# Changes to a minibinder against a DUF2267 domain-containing protein

Target, a DUF2267 domain-containing protein from Actinomycetota (possibly a single domain of it): MSDELSPTLLESLGVLDPQLATELKDALVPVAAEIGDREEAVLQRLANGIATGAKPAELNAFVRLLPVTVSRAVQPVIEPVIAAT

Starting minibinder, 92 residues: MSKLETIKKAVSIIYKRANKSEDKNSPLGKAMMKYLKELLKAGTPEEMVKKFEENAKELIEALKKSPNPELAIKIAIIIIILTVIIFRVFRN

Modelled complex:
Amino acid sequence: MSDELSPTLLESLGVLDPQLATELKDALVPVAAEIGDREEAVLQRLANGIATGAKPAELNAFVRLLPVTVSRAVQPVIEPVIAAT
Amino acid sequence: MSKLETIKKAVSIIYKRANKSEDKNSPLGKAMMKYLKELLKAGTPEEMVKKFEENAKELIEALKKSPNPELAIKIAIIIIILTVIIFRVFRN
Repeated sequence: MSDELSPTLLESLGVLDPQLATELKDALVPVAAEIGDREEAVLQRLANGIATGAKPAELNAFVRLLPVTVSRAVQPVIEPVIAAT
Repeated sequence: MSKLETIKKAVSIIYKRANKSEDKNSPLGKAMMKYLKELLKAGTPEEMVKKFEENAKELIEALKKSPNPELAIKIAIIIIILTVIIFRVFRN
């Protein structure tokens, strides 16, 4: 059963997570050059992961692709998520 | 449109989605809504970075204490996205 992605949640919300990812991507176009292609790809994967329920291990691997200063700021946020699963 | 205004547009999109959630009144939801509101009020890039630093401890503690792991995962991912954007754009 796909209880992790409740049919009611998908039906009530539609595909809001993919929609959120698209809206964020579109809104961030003006600063895309500042973020860089690699960081943008990571952000797209994180946004798609929200939409599809990616596992915390996959999300942590994506975070490690970021520059060290950014990764250090992000790591304390991901640690509670990994521990909770 | 300025970089600050561009990031605020992204924050506003997230705020609207969070505000529709039944979990917005949970302790974690409240901490997140407070953070998003403060980001929307920032008038300079330096203020926006400072808002993250000021809210990080409260957000991390709320994530640790959340009885809802699905919500905690979603909110943590959104915080990660915002942190990457803010730090890359403004801390360069």

The site is mostly helical and hydrophobic. Binder helix 1 lies along target L20, L24, A27, L28 and V31, helix 3 meets target P76 and P80, and helix 4 covers target L43, I50, V74 and V77. Binder K3, R17 and R88 form salt bridges with target E34, E23 and E39, respectively.

However plausible, all structures and binding effects here are computed, not measured. Each round starts from the reference, the best design so far.

## Round 1: A76V/V84R

Adding A76V/V84R should make binding weaker. In the reference, binder A76 touches target V81, and binder V84 sits against target L43 and V70. The variant cannot be placed reliably, so its contacts are unknown. Burying a charge among nonpolar groups is a plausible cost, but either change could be responsible.

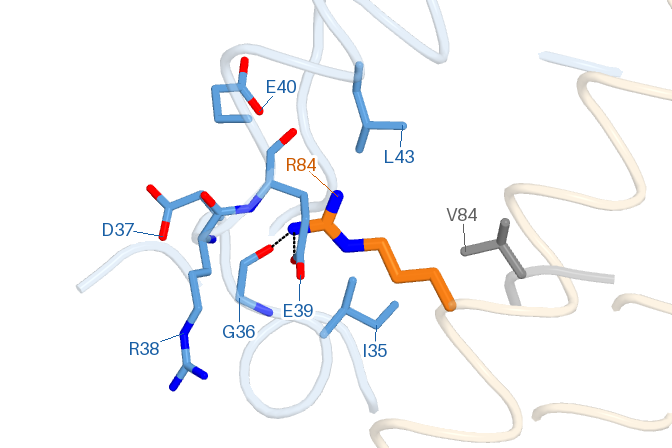
V84R, old side chain gray and new orange, with target I35, E39 and L43 in blue. Each close-up shows one of several predicted models, with close polar atoms joined by dashes; a bond that most other predictions lack is treated as absent in the text.

## Round 2: A10I/R17Y/I60M

The predicted verdict on A10I/R17Y/I60M is an equivalent binder. Binder I10 extends from target L28 to A27 and V31, while binder M60 shifts from target P76 to V77 and P80. Binder Y17 trades the salt bridge with target E23 for a hydrogen bond to target D17. Gains and losses may cancel, and the reference stands.

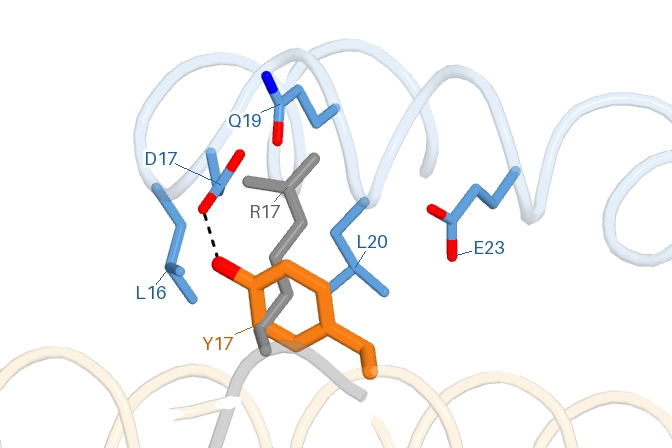
R17Y with target D17, L20 and E23.

## Round 3: A56R/L63M

The A56R/L63M form is predicted to outperform the reference. Binder A56 has no steady partner, whereas arginine reaches target A73 and hydrogen-bonds to its backbone. Binder M63 rests on target P80, as leucine does. The new bond is the likelier explanation, though neither change is tested alone. Both enter the reference.

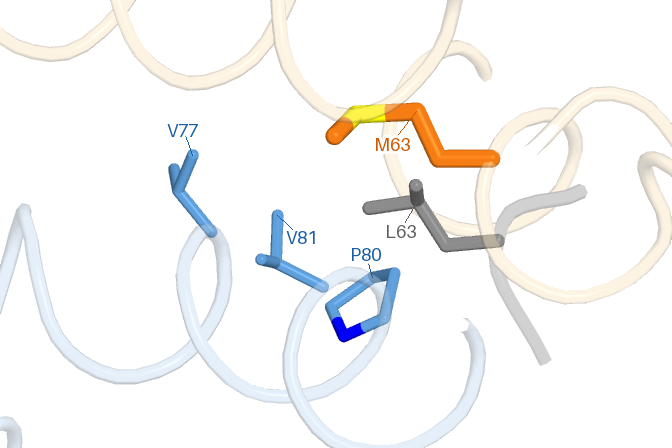
L63M with target V77, P80 and V81.

## Round 4: T6P/R88D

In the model, T6P/R88D appears to impair binding. Binder P6 keeps threonine's contacts with target P30 and V31, but proline can strain a helix. Binder D88 gains a hydrogen bond to the backbone of target G36, yet replaces the salt bridge to target E39 with a probably repulsive pairing of acids. Neither change is kept.

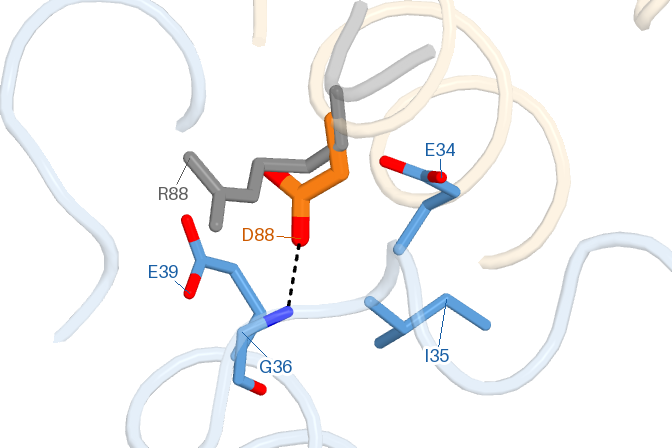
R88D with target I35, G36 and E39.

## Round 5: T6N/I73L

Grafting T6N/I73L onto the reference is expected to loosen its grip. Binder N6 retains target P30 but loses V31, while binder L73 adds target V81 to I50. Binder I80, I85 and V89 also lose hydrophobic contacts, which may outweigh the additions. The pair is dropped.

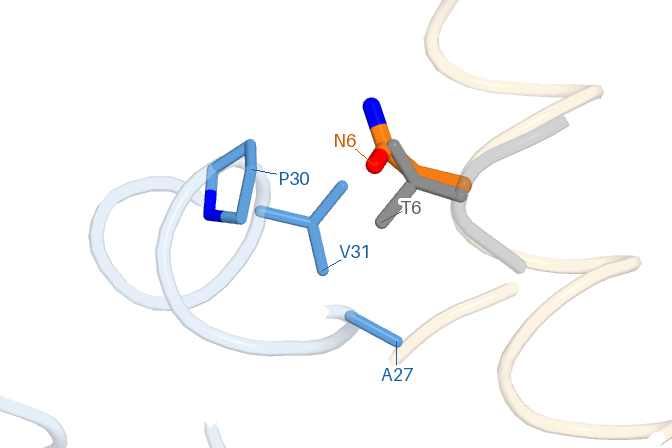
T6N with target A27, P30 and V31.

## Round 6: T6W/F87I

With T6W/F87I, predicted affinity stays about where it was. Binder W6 keeps target P30 and exchanges V31 for A27, and binder I87 moves from target A73 to V70. One nonpolar contact seems to substitute for another, and the reference is unchanged.

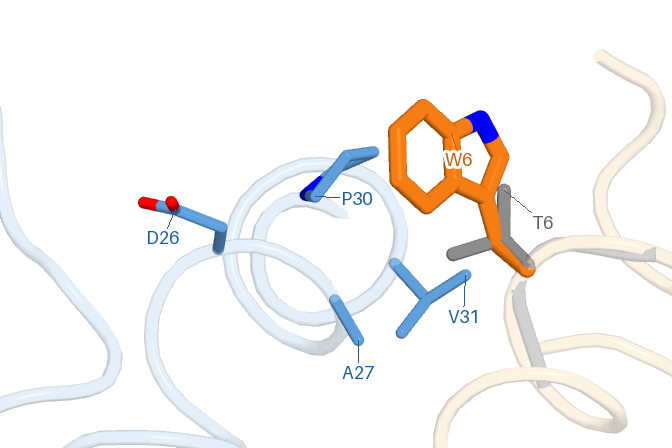
T6W with target A27, P30 and V31.

## Round 7: I81L/I85V

Adding I81L/I85V should make little difference to binding. Binder position 81 switches from target L10 to L13, and binder V85 keeps target L28 while adding I35. Both side chains stay aliphatic, which probably explains the tolerance. Neither is adopted.

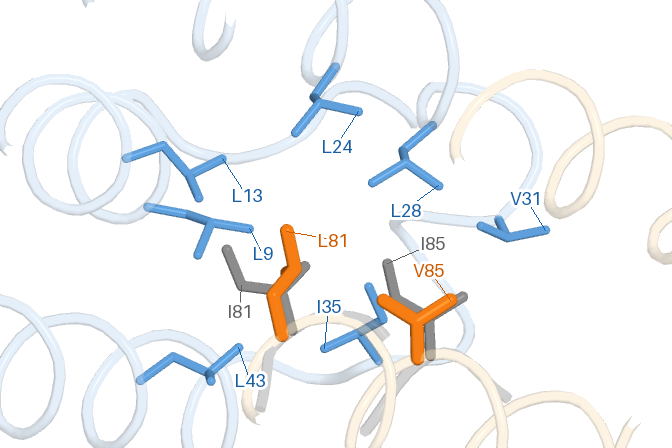
I81L/I85V with target L13, L28 and I35.

## Round 8: A10Y/A76F

For A10Y/A76F, the computed verdict is a severely impaired binder. In the reference, binder A10 meets target L28, and binder A76 grazes target V77 and V81. No dependable arrangement emerges for the variant, so crowding by the aromatic rings is only an inference. Both alanines stay.

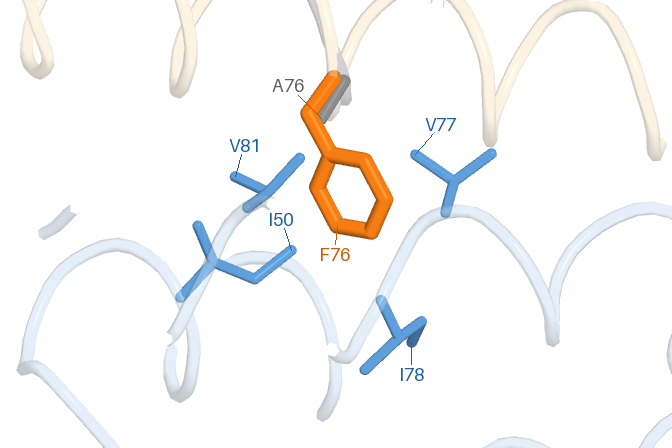
A76F with target I50, V77 and V81.

## Round 9: A10V/P69K/I85L

The A10V/P69K/I85L form is predicted to perform worse than the reference. Binder V10 adds target A27, binder K69 firms up a marginal contact with target A84, and binder L85 keeps target L28. Only binder K3 loses a partner, target V31, so the contacts do not readily explain the decline. The set is discarded.

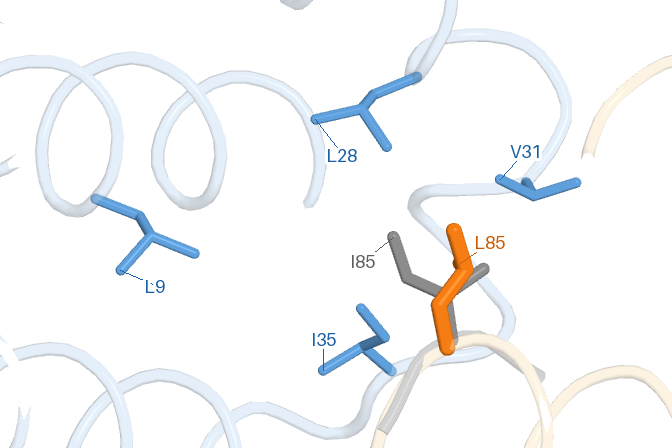
I85L with target L28, V31 and I35.

## Round 10: I13N/I81W

I13N/I81W appears to impair modelled binding greatly. Binder I13 lies against target E23 and L24, whereas asparagine only brushes target E23 and A27. Binder W81 leaves target L10 for L9 and L28. Lost hydrophobic cover, excess bulk or both could be at fault, and the reference stands.

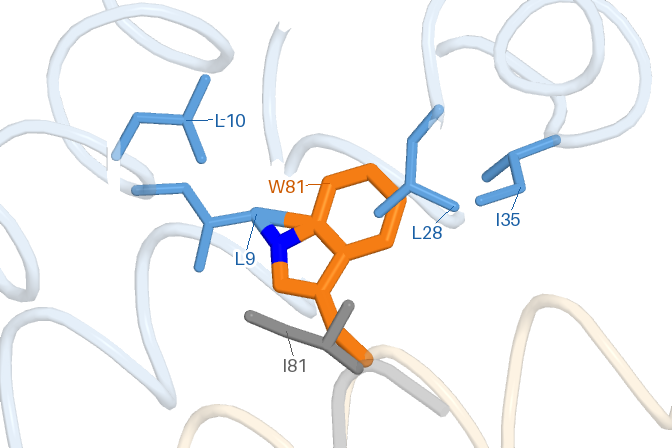
I81W with target L9, L10 and L28.

## Round 11: A10R/A72K/R88Y

Grafting on A10R/A72K/R88Y should loosen the binder's grip sharply. Binder R10 leaves target L28 for D26 and A27, hydrogen-bonding to the D26 backbone. Binder K72 reaches target A84 instead of skimming V81, and binder Y88 replaces the salt bridge to target E39 with a hydrogen bond. Binder K3, T6 and K9 lose contacts too. The new polar bonds may be poor compensation for putting charges on a nonpolar surface. Nothing carries forward.

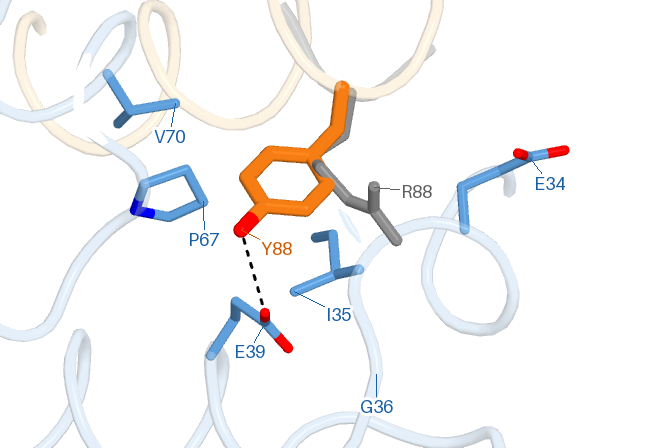
R88Y with target E39, P67 and V70.

## Round 12: A10I/A72I/I73K

With A10I/A72I/I73K, predicted affinity rises. Binder I10 covers target A27 as well as L28, and binder I72 settles against target P80 and V81, where alanine offers little. Binder K73 retains target I50, presumably through its aliphatic stem.

Binder K3, T6 and K9 lose the same contacts as in round 11, so those losses alone cannot explain that decline. Fuller hydrophobic packing plausibly helps here, although A10I also belongs to the neutral round 2. All three changes join the reference.

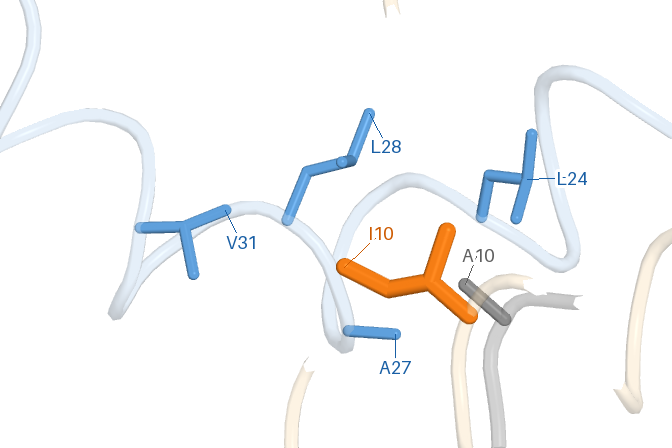
A10I with target L24, A27, L28 and V31.

## Round 13: I60P/M63F

Adding I60P/M63F should weaken binding. Binder F63 adds target V81 to P80, but binder P60 loses target P76, and binder K64 and I72 both leave target P80. Proline may distort helix 3, or the ring may displace its neighbours. Both are set aside.

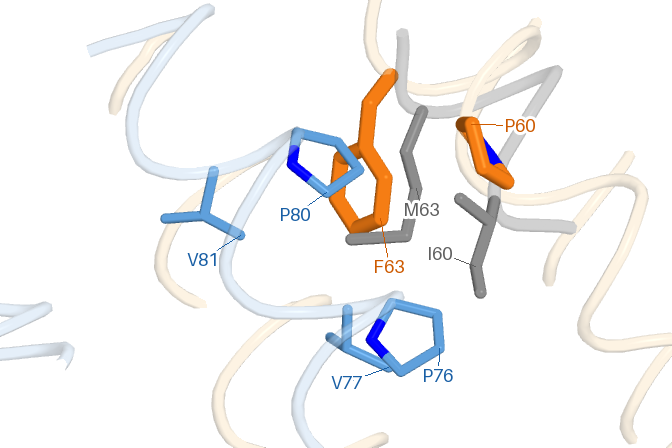
I60P/M63F with target P76, P80 and V81.

## Round 14: I81V/R88A

The predicted verdict on I81V/R88A is an improved binder. Binder V81 contacts target L13, where isoleucine only skims target L9. Binder A88 gives up the salt bridge to target E39 and touches target E34. Elsewhere, binder I10 gains target V31, and binder R17 pairs with target E23. Smaller side chains may let the helices seat better, though their separate effects are unknown. This becomes the reference.

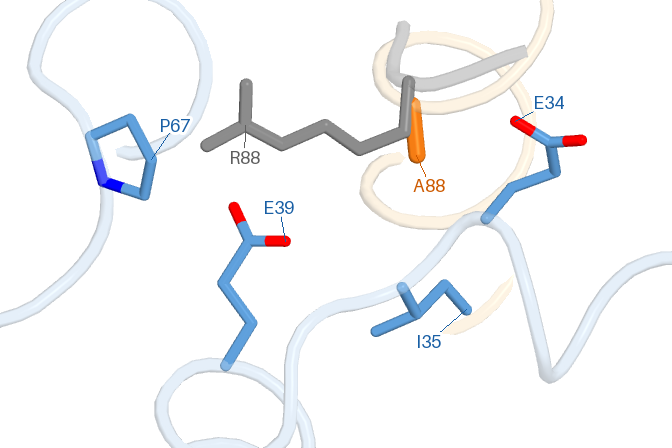
R88A with target E34, I35 and E39.

## Round 15: K9V/I60L/I80F

The K9V/I60L/I80F form is expected to bind less well than the reference. Binder V9 nearly loses target A27, and binder L60 exchanges target P80 for V77. Binder F80 reaches beyond target V74 and V77 to L46, I50 and I78, while binder I10 loses target L24. Wider contact need not mean better fit, and the ring may shift the binder. The reference stays.

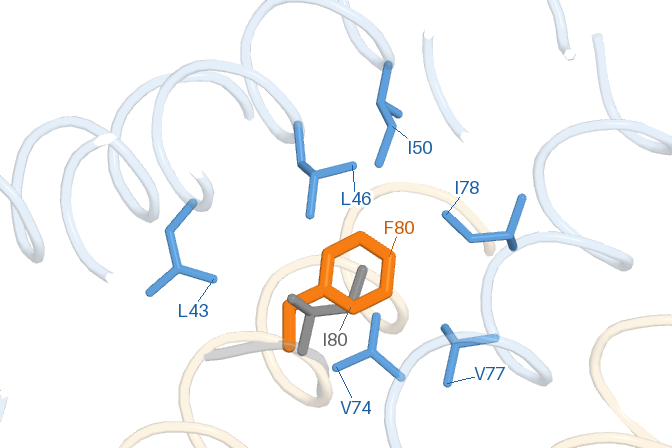
I80F with target L46, I50, V74 and V77.

## Round 16: M63A/I72K/A76I

M63A/I72K/A76I appears to impair computed binding severely. Binder A63 still meets target P80, binder K72 keeps target P80 and V81, and binder I76 engages target V77, P80 and V81 more fully than alanine. Contacts alone do not explain the drop. Reduced surface at 63, charge at 72 and crowding at 76 are all candidates. None of the changes is retained.

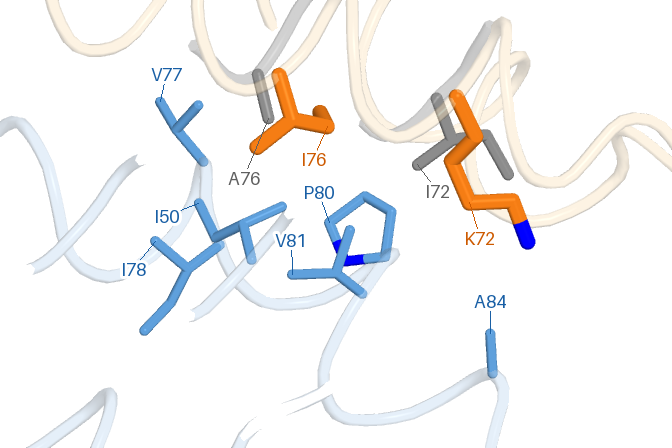
I72K/A76I with target V77, P80 and V81.

## Round 17: I77K/I78R

Grafting I77K/I78R onto the reference is predicted to loosen its grip greatly. Binder K77 stays against target L16 and I50 but loses A47. Binder R78 abandons target L20 for a salt bridge with target D17, which binder R17 loses. Burying charge probably costs more than the rearranged pairings return. The pair is rejected.

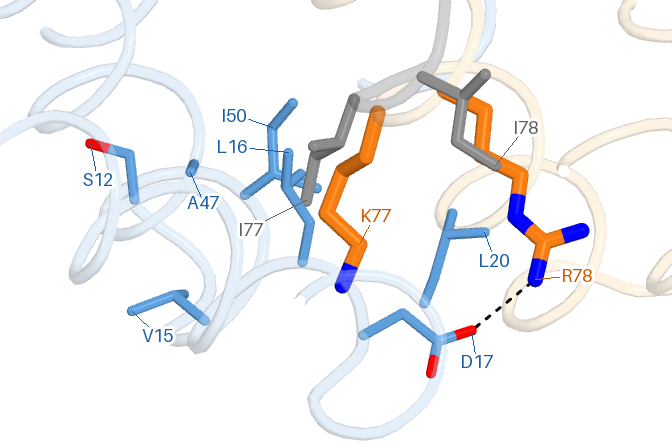
I77K/I78R with target L16, D17, L20 and I50.

## The final design

The best design comes from round 14. It carries A10I/A56R/L63M/A72I/I73K/I81V/R88A and is predicted to bind far better than the start, with a confidently modelled interface.

Final sequence: MSKLETIKKIVSIIYKRANKSEDKNSPLGKAMMKYLKELLKAGTPEEMVKKFEENRKELIEAMKKSPNPELIKKIAIIIIVLTVIIFAVFRN

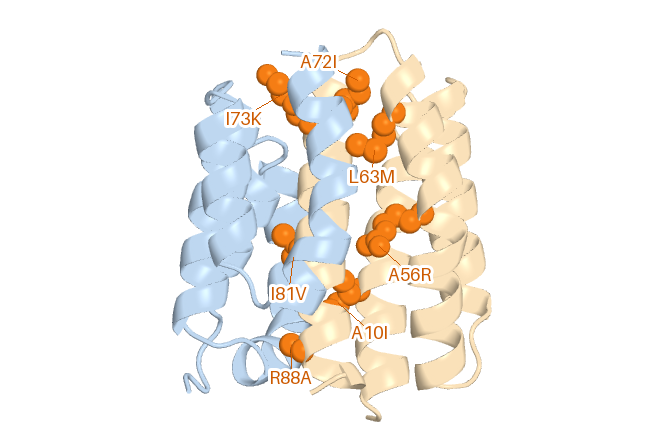
The final complex, target pale blue and binder pale orange, with side chains that differ from the start as orange spheres.

## What this target wants

The predictions favor a largely aliphatic binding face, though every change is tested in combination. On helix 1, binder I10, I13 and I14 gather around target L24, with binder R17 bridging to target D17 and E23. On helix 4, binder I77, I78, I80 and V84 cover target L16, L20, L43, I50, V74 and V77. Binder I60, M63 and I72 surround target P80, and binder R56 supplies a hydrogen bond to the backbone of target A73.

Small side chains are favored at binder positions 76, 81 and 88, and the salt bridge to target E39 looks dispensable. The predictions argue against proline at binder positions 6 and 60, large rings at 10, 76, 80 and 81, asparagine at 13, an acid at 88, and positive charge at 10, 72, 77, 78 and 84.